# Nanobody substitutions against a glyoxalase-like domain-containing protein

A surface that mixes carboxylates, aromatic rings and exposed backbone poses a chemical problem: a binder must cover the nonpolar patches while replacing the hydrogen bonds that polar groups lose when water leaves. The site examined here, on a glyoxalase-like domain-containing protein from Gammaproteobacteria, spread such a mixture mainly across strands and loops. All structures and binding effects described here were predicted by computation, and none was measured.

Target sequence: MERFPDIEIYLAVADVDAITQWLRQALDDNTLTLNRAGKGIWRGRTTDAERSIGIMLVERAADGYASLWFDCDATPWLRDADCARDAARELGCEARCSLGGWQPGDDPDRFWQVTPDGRESTIEWPDSGR

Starting nanobody (VHH) sequence: QVQLQESGGGLVAAGGSLRLSCAASGNVDNLYIFGWYRQAPGKERELVASIVYGVITNYADSVKGRFTISRDNAKNTVYLAMASLKPEDTAVYYCAASTFGRIRLARTGLGSYSYWGQGTQVTVSS

Here is the predicted structure of the unmutated complex.
């Protein structure tokens, strides 16, 4: 399987401090911070110049779920689902992500769901902005 | 309720420039994705450019380097600056918006947008 060029997951709970603490461990950067960059928007960047990873957290990105995005392929995760599994386990909350990177013909409303107890399934998650 | 209103279309000579605007009004909280689409006669609607969270931009290959999408968060307005226009750019241009923040999906143009404008005609003469 090919490595994704970036990582995007969704989290049922937007606990900025817990997320920061998890990411310090997961990205091996004890100095990592997430800083407010707007209403419900947080940004950070790892400090290793040779392995610089940009991070964006949006507290209420979809139906009350937060989004967490990493801007490059230098993360420890091959695909979104790998990150979602780690997040669900380490944060103790439901995580959601893309199935396979959104290829032509894919259903844009179909997502992968990971529960905190490790159950995984396909779900339909349409844009609820109606 | 969200309403999207496009403006700035018109007739322009090849090599010219136009700036389209899309003003969002109503319940505009959490409009995270804006996209510009276009539809030429006899063709399917296609993604031209998108912007997510006001900062993450994507462009169709046919417009890269010529078009620029931007957002003024204070005015809830999205712009499409179009330069070096070609007759092939002739189309009705539509603004679309979504409350579902999806950076990767917005890049592909596959997403379902909840809100659409009425469209504005751009005609590029040779």
């Amino acid at each position: 399987m090919e490595r994704f060029p970036d990582i995007e997951i969704y989290l049922a709970v937007a606990d900025v401090d817990a997320i920061t603490q998890w990411l310090r461990q997961a990205l091996d950067d004890n100095t990592l911070t997430l800083n407010r960059a707007g209403k419900g928007i947080w940004r950070g960047r790892t400090t290793d110049a040779e392995r610089s990873i940009g991070i964006m957290l949006v507290e209420r990105a979809a139906d009350g779920y937060a989004s967490l995005w990493f801007d490059c392929d230098a993360t420890p995760w091959l695909r979104d689902a790998d990150c979602a599994r780690d997040a669900a386990r380490e944060l103790g909350c439901e995580a959601r992500c893309s199935l396979g990177g959104w290829q032509p013909g894919d259903d844009p409303d179909r997502f992968w769901q990971v529960t905190p107890d490790g159950r995984e399934s396909t779900i339909e998650w349409p844009d609820s902005g109606r | 309720q969200v309403q999207l209103q496009e403006s700035g279309g018109g007739l322009v000579a090849a090599g010219g420039s136009l700036r389209l605007s899309c003003a969002a009004s109503g319940n505009v909280d959490n409009l995270y994705i804006f996209g510009w689409y276009r539809q030429a006669p006899g063709k399917e609607r296609e993604l031209v450019a998108s912007i997510v969270y006001g900062v993450i931009t994507n462009y169709a290959d046919s417009v890269k380097g010529r078009f620029t999408i931007s957002r003024d968060n204070a005015k809830n307005t999205v712009y499409l600056a179009m330069a070096s226009l070609k007759p092939e750019d002739t189309a009705v241009y539509y603004c679309a918006a979504s409350t579902f923040g999806r950076i990767r999906l917005a890049r592909t143009g596959l997403g379902s947008y909840s809100y659409w404008g009425q469209g504005t005609q751009v005609t590029v003469s040779s």

Residues were numbered sequentially along each chain, not by an antibody scheme. Each step substituted binder residues in the working design, the best one so far, and was judged against it.

## Step 1. Tyr32Asn, Gly101Arg, Arg102Lys and Leu110Arg

In CDR1, Tyr32 lay against target Val58, Arg60 and Ala61. In CDR3, the Gly101 backbone hydrogen-bonded to target Tyr10 and Ala61, Arg102 engaged target Pro108, Asp109 and Phe111, and Leu110 covered target Trp102 and Pro104. With all four replaced, computed binding went down, and the starting design stayed.

Arg101 formed salt bridges with target Asp109 and Asp127, but the pose shifted and the other three new residues only grazed the target. Fitting a long side chain where glycine had been may have displaced the binder, although no substitution was isolated.

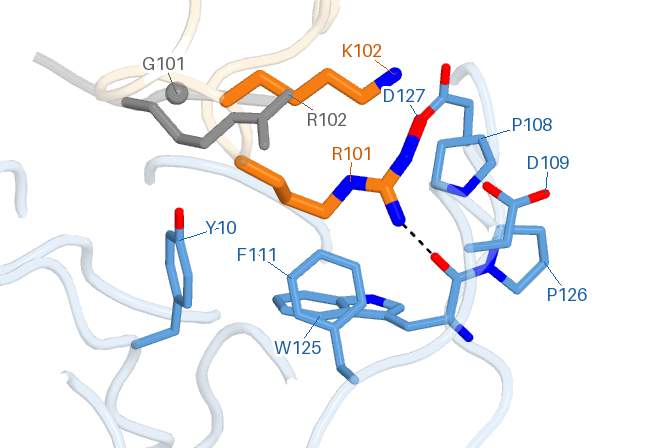
Gly101Arg and Arg102Lys near target Tyr10, Asp109 and Asp127, with the old binder laid onto the new pose (old side chains gray, new ones orange, target residues blue). Only one of the repeated predictions is pictured each time, with dashes for its possible hydrogen bonds; the text goes by what most predictions agree on, which may be fewer bonds.

## Step 2. Ile103His

Ile103, in CDR3, rested on target Trp69 while its backbone hydrogen-bonded to target Glu8. Histidine made the modelled interaction much weaker and was not kept. No reliable pose emerged, so the cause could only be inferred: a polar ring may have suited the surface of Trp69 less well than a compact aliphatic group.

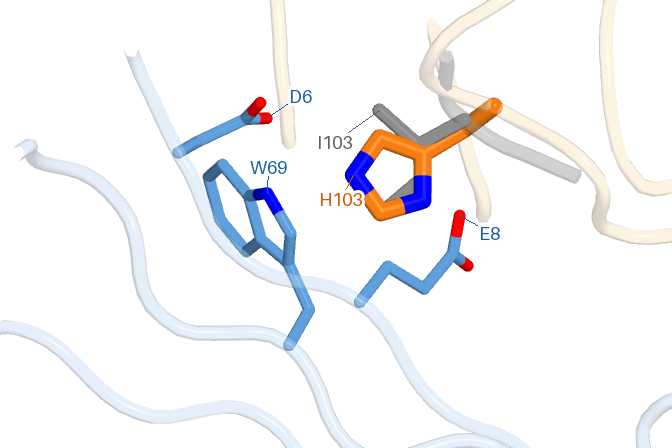
Ile103His with target Asp6, Glu8 and Trp69.

## Step 3. Tyr53Trp

The CDR2 residue Tyr53 contacted target Met56 and Val58 and hydrogen-bonded to target Ser67. Computed binding went down with tryptophan, so tyrosine remained. Trp53 touched target Val58 and Ala61 but lost Met56 and Ser67, and binder Tyr32 and Phe100 also lost packing. The larger ring, lacking a hydroxyl, probably fitted this patch less closely.

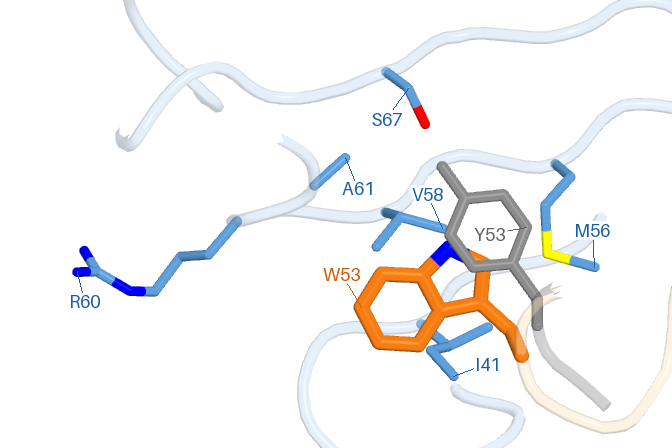
Tyr53Trp with target Met56, Val58, Ala61 and Ser67.

## Step 4. Tyr53Glu, Ser98Arg, Thr99Asn and Arg104Trp

Tyr53, beside target Met56, Val58 and Ser67, was changed along with three CDR3 residues. Binder Ser98 and Thr99 hydrogen-bonded to target Asp127, while Arg104 formed salt bridges with target Asp6 and Asp80 and lay against target Phe4 and Trp102.

Computed binding went down sharply, and the set was discarded. The variant could not be placed with confidence. Removing a cation from between two carboxylates was one plausible cause among several.

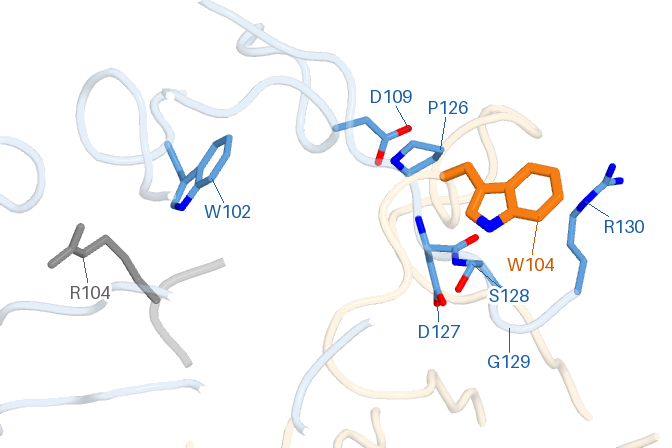
Arg104Trp, with the variant laid onto the earlier design's pose and target Trp102, Asp109 and Asp127 drawn.

## Step 5. Ile103Lys

Lysine replaced the isoleucine next to target Trp69 and Glu8. The modelled interaction became far weaker, and Ile103 stayed. Without a dependable pose, no new contacts could be assigned. The nearby carboxylate apparently did not compensate for putting a long, charged side chain at a nonpolar contact.

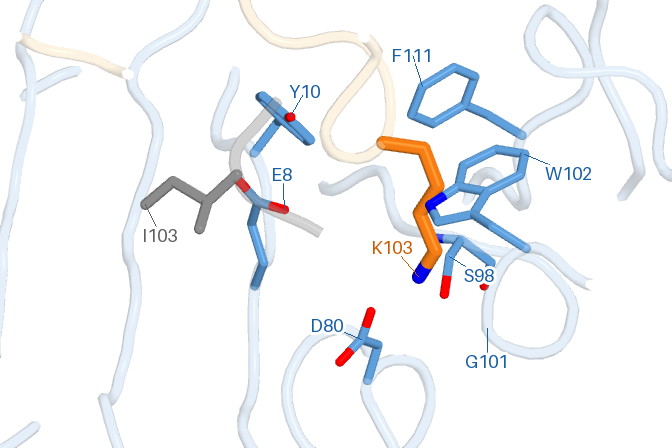
Ile103Lys, with the variant laid onto the earlier design's pose and target Glu8, Tyr10 and Trp102 drawn.

## Step 6. Phe100Met

Phe100, in CDR3, sat among target Tyr10, Ala62, Phe111, Trp125, Pro126 and Asp127. With methionine, computed binding went up, and this variant became the working design.

Met100 kept target Ala62, Trp125 and Asp127 and exchanged the others for Asp63 and Ser128. Binder Arg102 moved its hydrogen bond from the backbone of target Pro108 to that of Trp125, while binder Arg104 lost contact with target Ser98 and Gly101. A flexible thioether may have let the loop settle more easily than a rigid ring had.

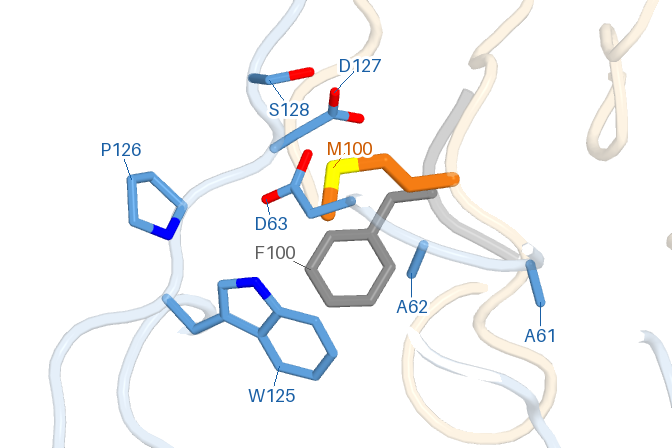
Phe100Met with target Ala62, Asp63, Trp125, Asp127 and Ser128.

## Step 7. Tyr53Val, Arg102Asn, Arg107Gln and Ser112Val

Tyr53 still hydrogen-bonded to target Ser67. In CDR3, Arg102 lay against target Tyr10, Phe111 and Trp125, Arg107 paired with target Asp6, and Ser112 skimmed target Asp127. Together the substitutions made the modelled interaction much weaker, and none was retained.

Val53 kept nonpolar contacts without the hydrogen bond, Asn102 reached only target Tyr10, Gln107 lost the salt bridge, and Val112 made little contact. Removing two arginines at an acidic site probably contributed, though the individual costs were unresolved.

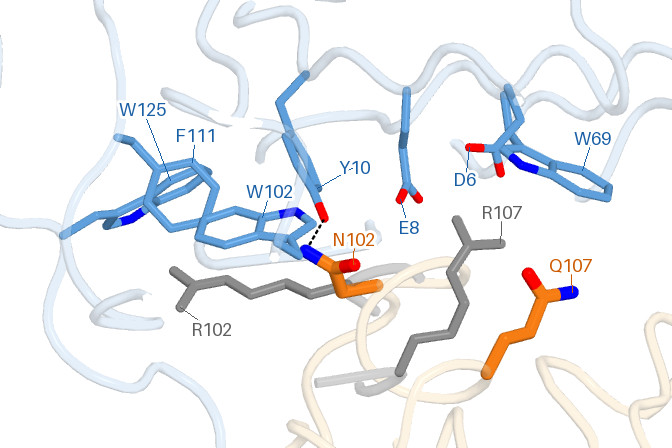
Arg102Asn and Arg107Gln with target Asp6, Tyr10, Phe111 and Trp125.

## Step 8. Thr99Asn

In the working design, Thr99 only brushed target Ala61, Ser128 and Arg130. Asparagine left computed binding about level and was not adopted. Asn99 grazed target Ala61, and binder Tyr32 gained contact with target Val58. Exchanging one loosely engaged polar group for another seemingly mattered little.

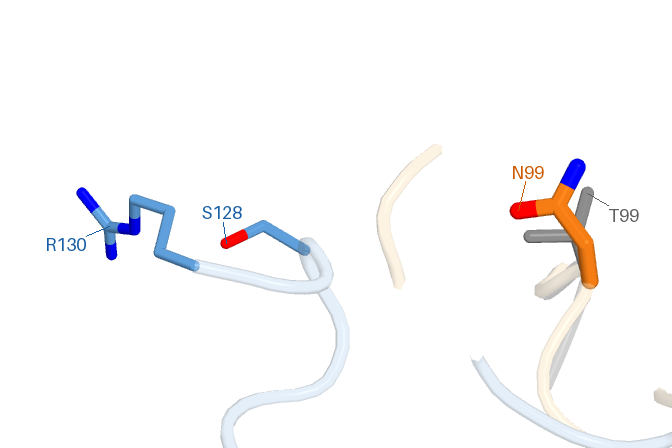
Thr99Asn with target Ser128 and Arg130.

## Step 9. Ile33Thr

Ile33, in CDR1, had no persistent contact with the target. The modelled interaction got stronger with threonine, which was carried forward alongside Met100.

Thr33 made no lasting contact either. Elsewhere, binder Ser112 and the Ser114 backbone gained hydrogen bonds to target Asp109 and Asp127, respectively, while binder Arg102 left target Tyr10. An indirect adjustment of CDR3 was possible, but no contact at position 33 explained the gain.

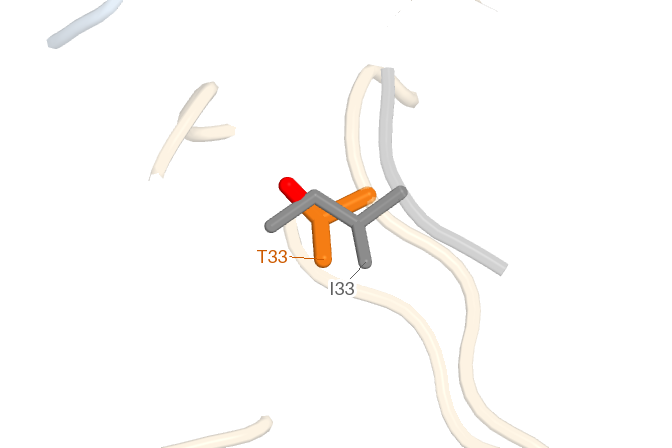
Ile33Thr, with no target residue close enough to be drawn.

## Step 10. Thr99Asn

With Thr33 in place, Thr99 hydrogen-bonded to target Asp127 and Ser128. Computed binding was again essentially unchanged by asparagine, and threonine stayed. Asn99 touched target Ala61, Asp127 and Gly129 only lightly. The lost hydrogen bonds may have offered little advantage over bonds to water.

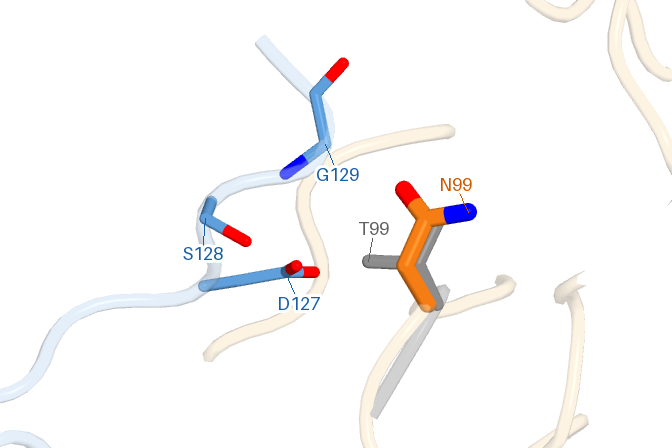
Thr99Asn with target Asp127, Ser128 and Gly129.

## Step 11. Arg104Lys, Arg107Tyr, Tyr113Trp and Ser114Gln

Within CDR3, Arg104 bridged target Asp6 and Asp80, Arg107 paired with target Asp6, Tyr113 grazed target Asp127, and Ser114 hydrogen-bonded to target Asp127 and Arg130. After these substitutions the modelled interaction got weaker, leaving the working design as it was.

Lys104 kept the Asp80 salt bridge, but neither it nor Tyr107 formed one with Asp6. Trp113 found no stable partner, and Gln114 touched Asp127 without hydrogen bonding. These polar losses probably outweighed the added packing of binder Met100 against target Tyr10 and Phe111.

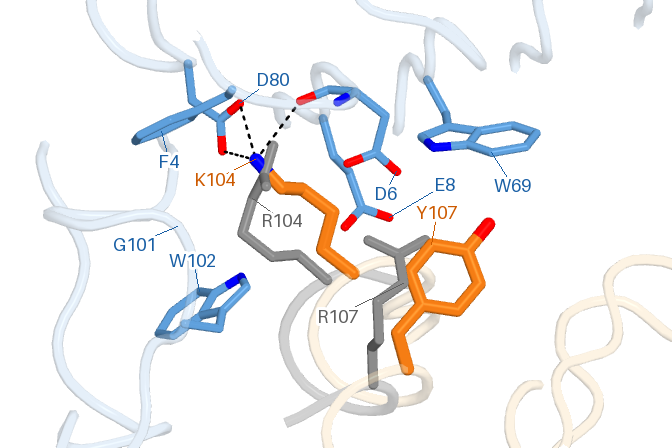
Arg104Lys and Arg107Tyr with target Asp6, Trp69, Asp80 and Trp102.

## Step 12. Ile103Arg

Ile103, still against target Trp69 and bonded through its backbone to target Glu8, was exchanged for arginine. Computed binding went down steeply, and the variant was set aside. As with histidine and lysine, its pose was uncertain, suggesting poor tolerance of larger, polar side chains here.

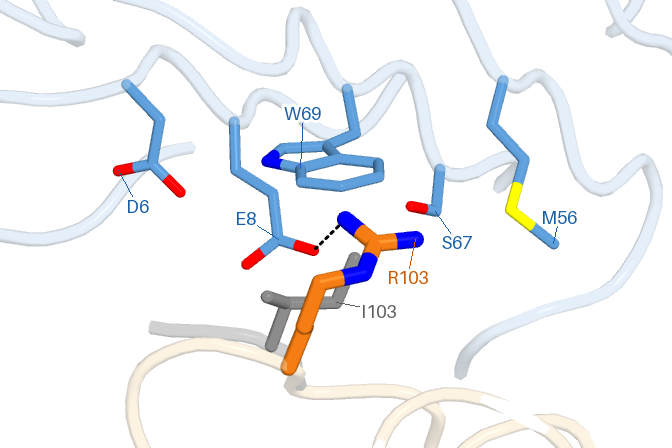
Ile103Arg with target Asp6, Glu8, Met56 and Trp69.

## Step 13. Ile103Val

Valine shortened the same residue, beside target Trp69 and Glu8, by one carbon. The modelled interaction held roughly steady, and isoleucine was retained. Val103 preserved the backbone hydrogen bond and lay against both target residues, consistent with a preference for compact, branched, nonpolar side chains.

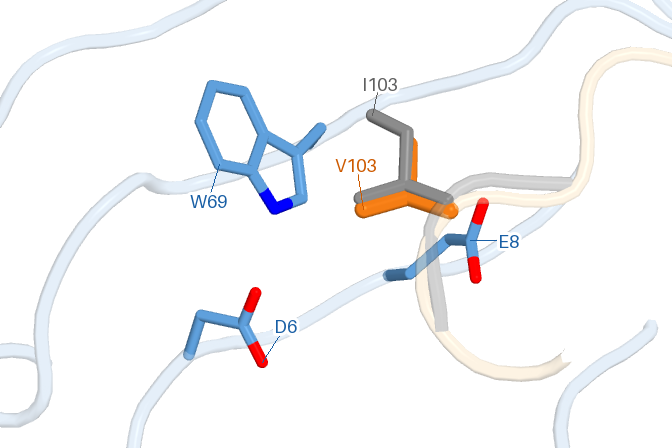
Ile103Val with target Asp6, Glu8 and Trp69.

## Step 14. Tyr32Asn, Ser98Lys, Thr99Asn and Thr108Gly

Tyr32 contacted target Val58 and Ala61. In CDR3, Ser98 and Thr99 hydrogen-bonded to target Asp127, and Thr108 leaned on target Trp102. Computed binding went up, and all four substitutions entered the working design.

Asn32 hydrogen-bonded to the target Ala61 backbone, Lys98 lay against Asp127, and Asn99 bonded to that aspartate through both backbone and side chain. Gly108 had no lasting contact, but binder Asn30 gained hydrogen bonds to the backbone of target Gly129 and Arg130. A closer polar fit to the target's C-terminal stretch may have produced the gain. Credit belonged to the combination, as Thr99Asn alone had been neutral and the others were not isolated.

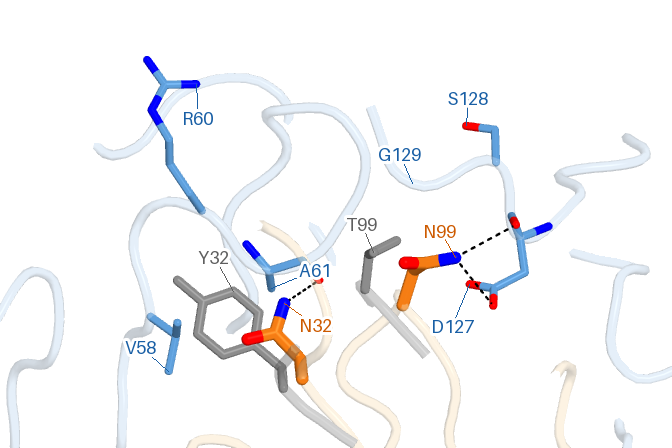
Thr99Asn and Tyr32Asn with target Val58, Ala61, Asp127 and Gly129.

## Step 15. Arg104Lys

Arg104, which bridged target Asp6 and Asp80 and contacted target Phe4 and Trp102, was now replaced alone. The modelled interaction got much weaker, so arginine stayed.

Lys104 kept both salt bridges but lost both aromatic contacts, and binder Asn30 and Asn99 lost hydrogen bonds to the target's C-terminal stretch. Charge alone thus appeared insufficient, and the flat guanidinium group probably suited the neighbouring rings better.

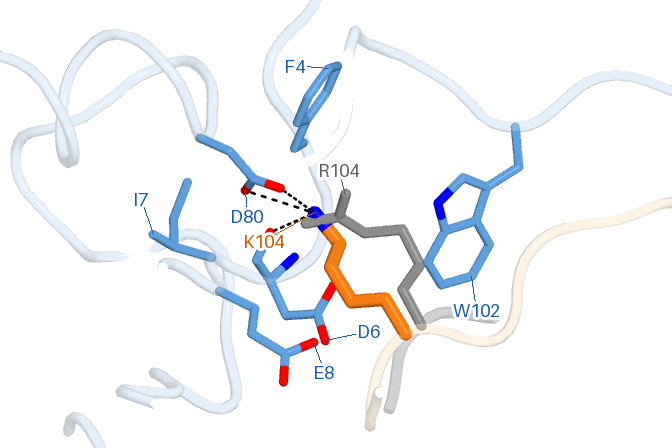
Arg104Lys with target Phe4, Asp6, Asp80 and Trp102.

## The resulting design and the site's preferences

The best design was that of step 14, carrying Tyr32Asn, Ile33Thr, Ser98Lys, Thr99Asn, Phe100Met and Thr108Gly. Its computed binding was far stronger than that of the starting design, and its interface was predicted with confidence.

Final sequence: QVQLQESGGGLVAAGGSLRLSCAASGNVDNLNTFGWYRQAPGKERELVASIVYGVITNYADSVKGRFTISRDNAKNTVYLAMASLKPEDTAVYYCAAKNMGRIRLARGGLGSYSYWGQGTQVTVSS

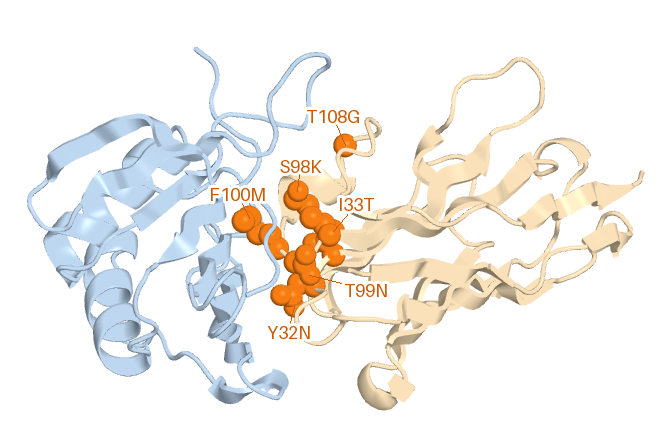
The whole final complex, with the target pale blue, the binder pale orange and side chains that differ from the start as orange spheres.

The predictions favored an interface carried by CDR3. They preferred arginine at binder position 104, meeting both carboxylates and aromatic rings, and isoleucine or valine at 103, against target Trp69. Methionine was favored over phenylalanine at 100 and, outside CDR3, tyrosine over tryptophan at 53 and threonine over isoleucine at 33.

Evidence from combined substitutions was less direct, but supported keeping binder Gly101, Arg102, Arg107, Leu110 and Ser114, and taking Asn32, Lys98, Asn99 and Gly108 together. The predictions most clearly disfavored histidine, lysine or arginine at 103 and lysine at 104: even on this acidic surface, positive charge seemed useful only where the side chain also fitted.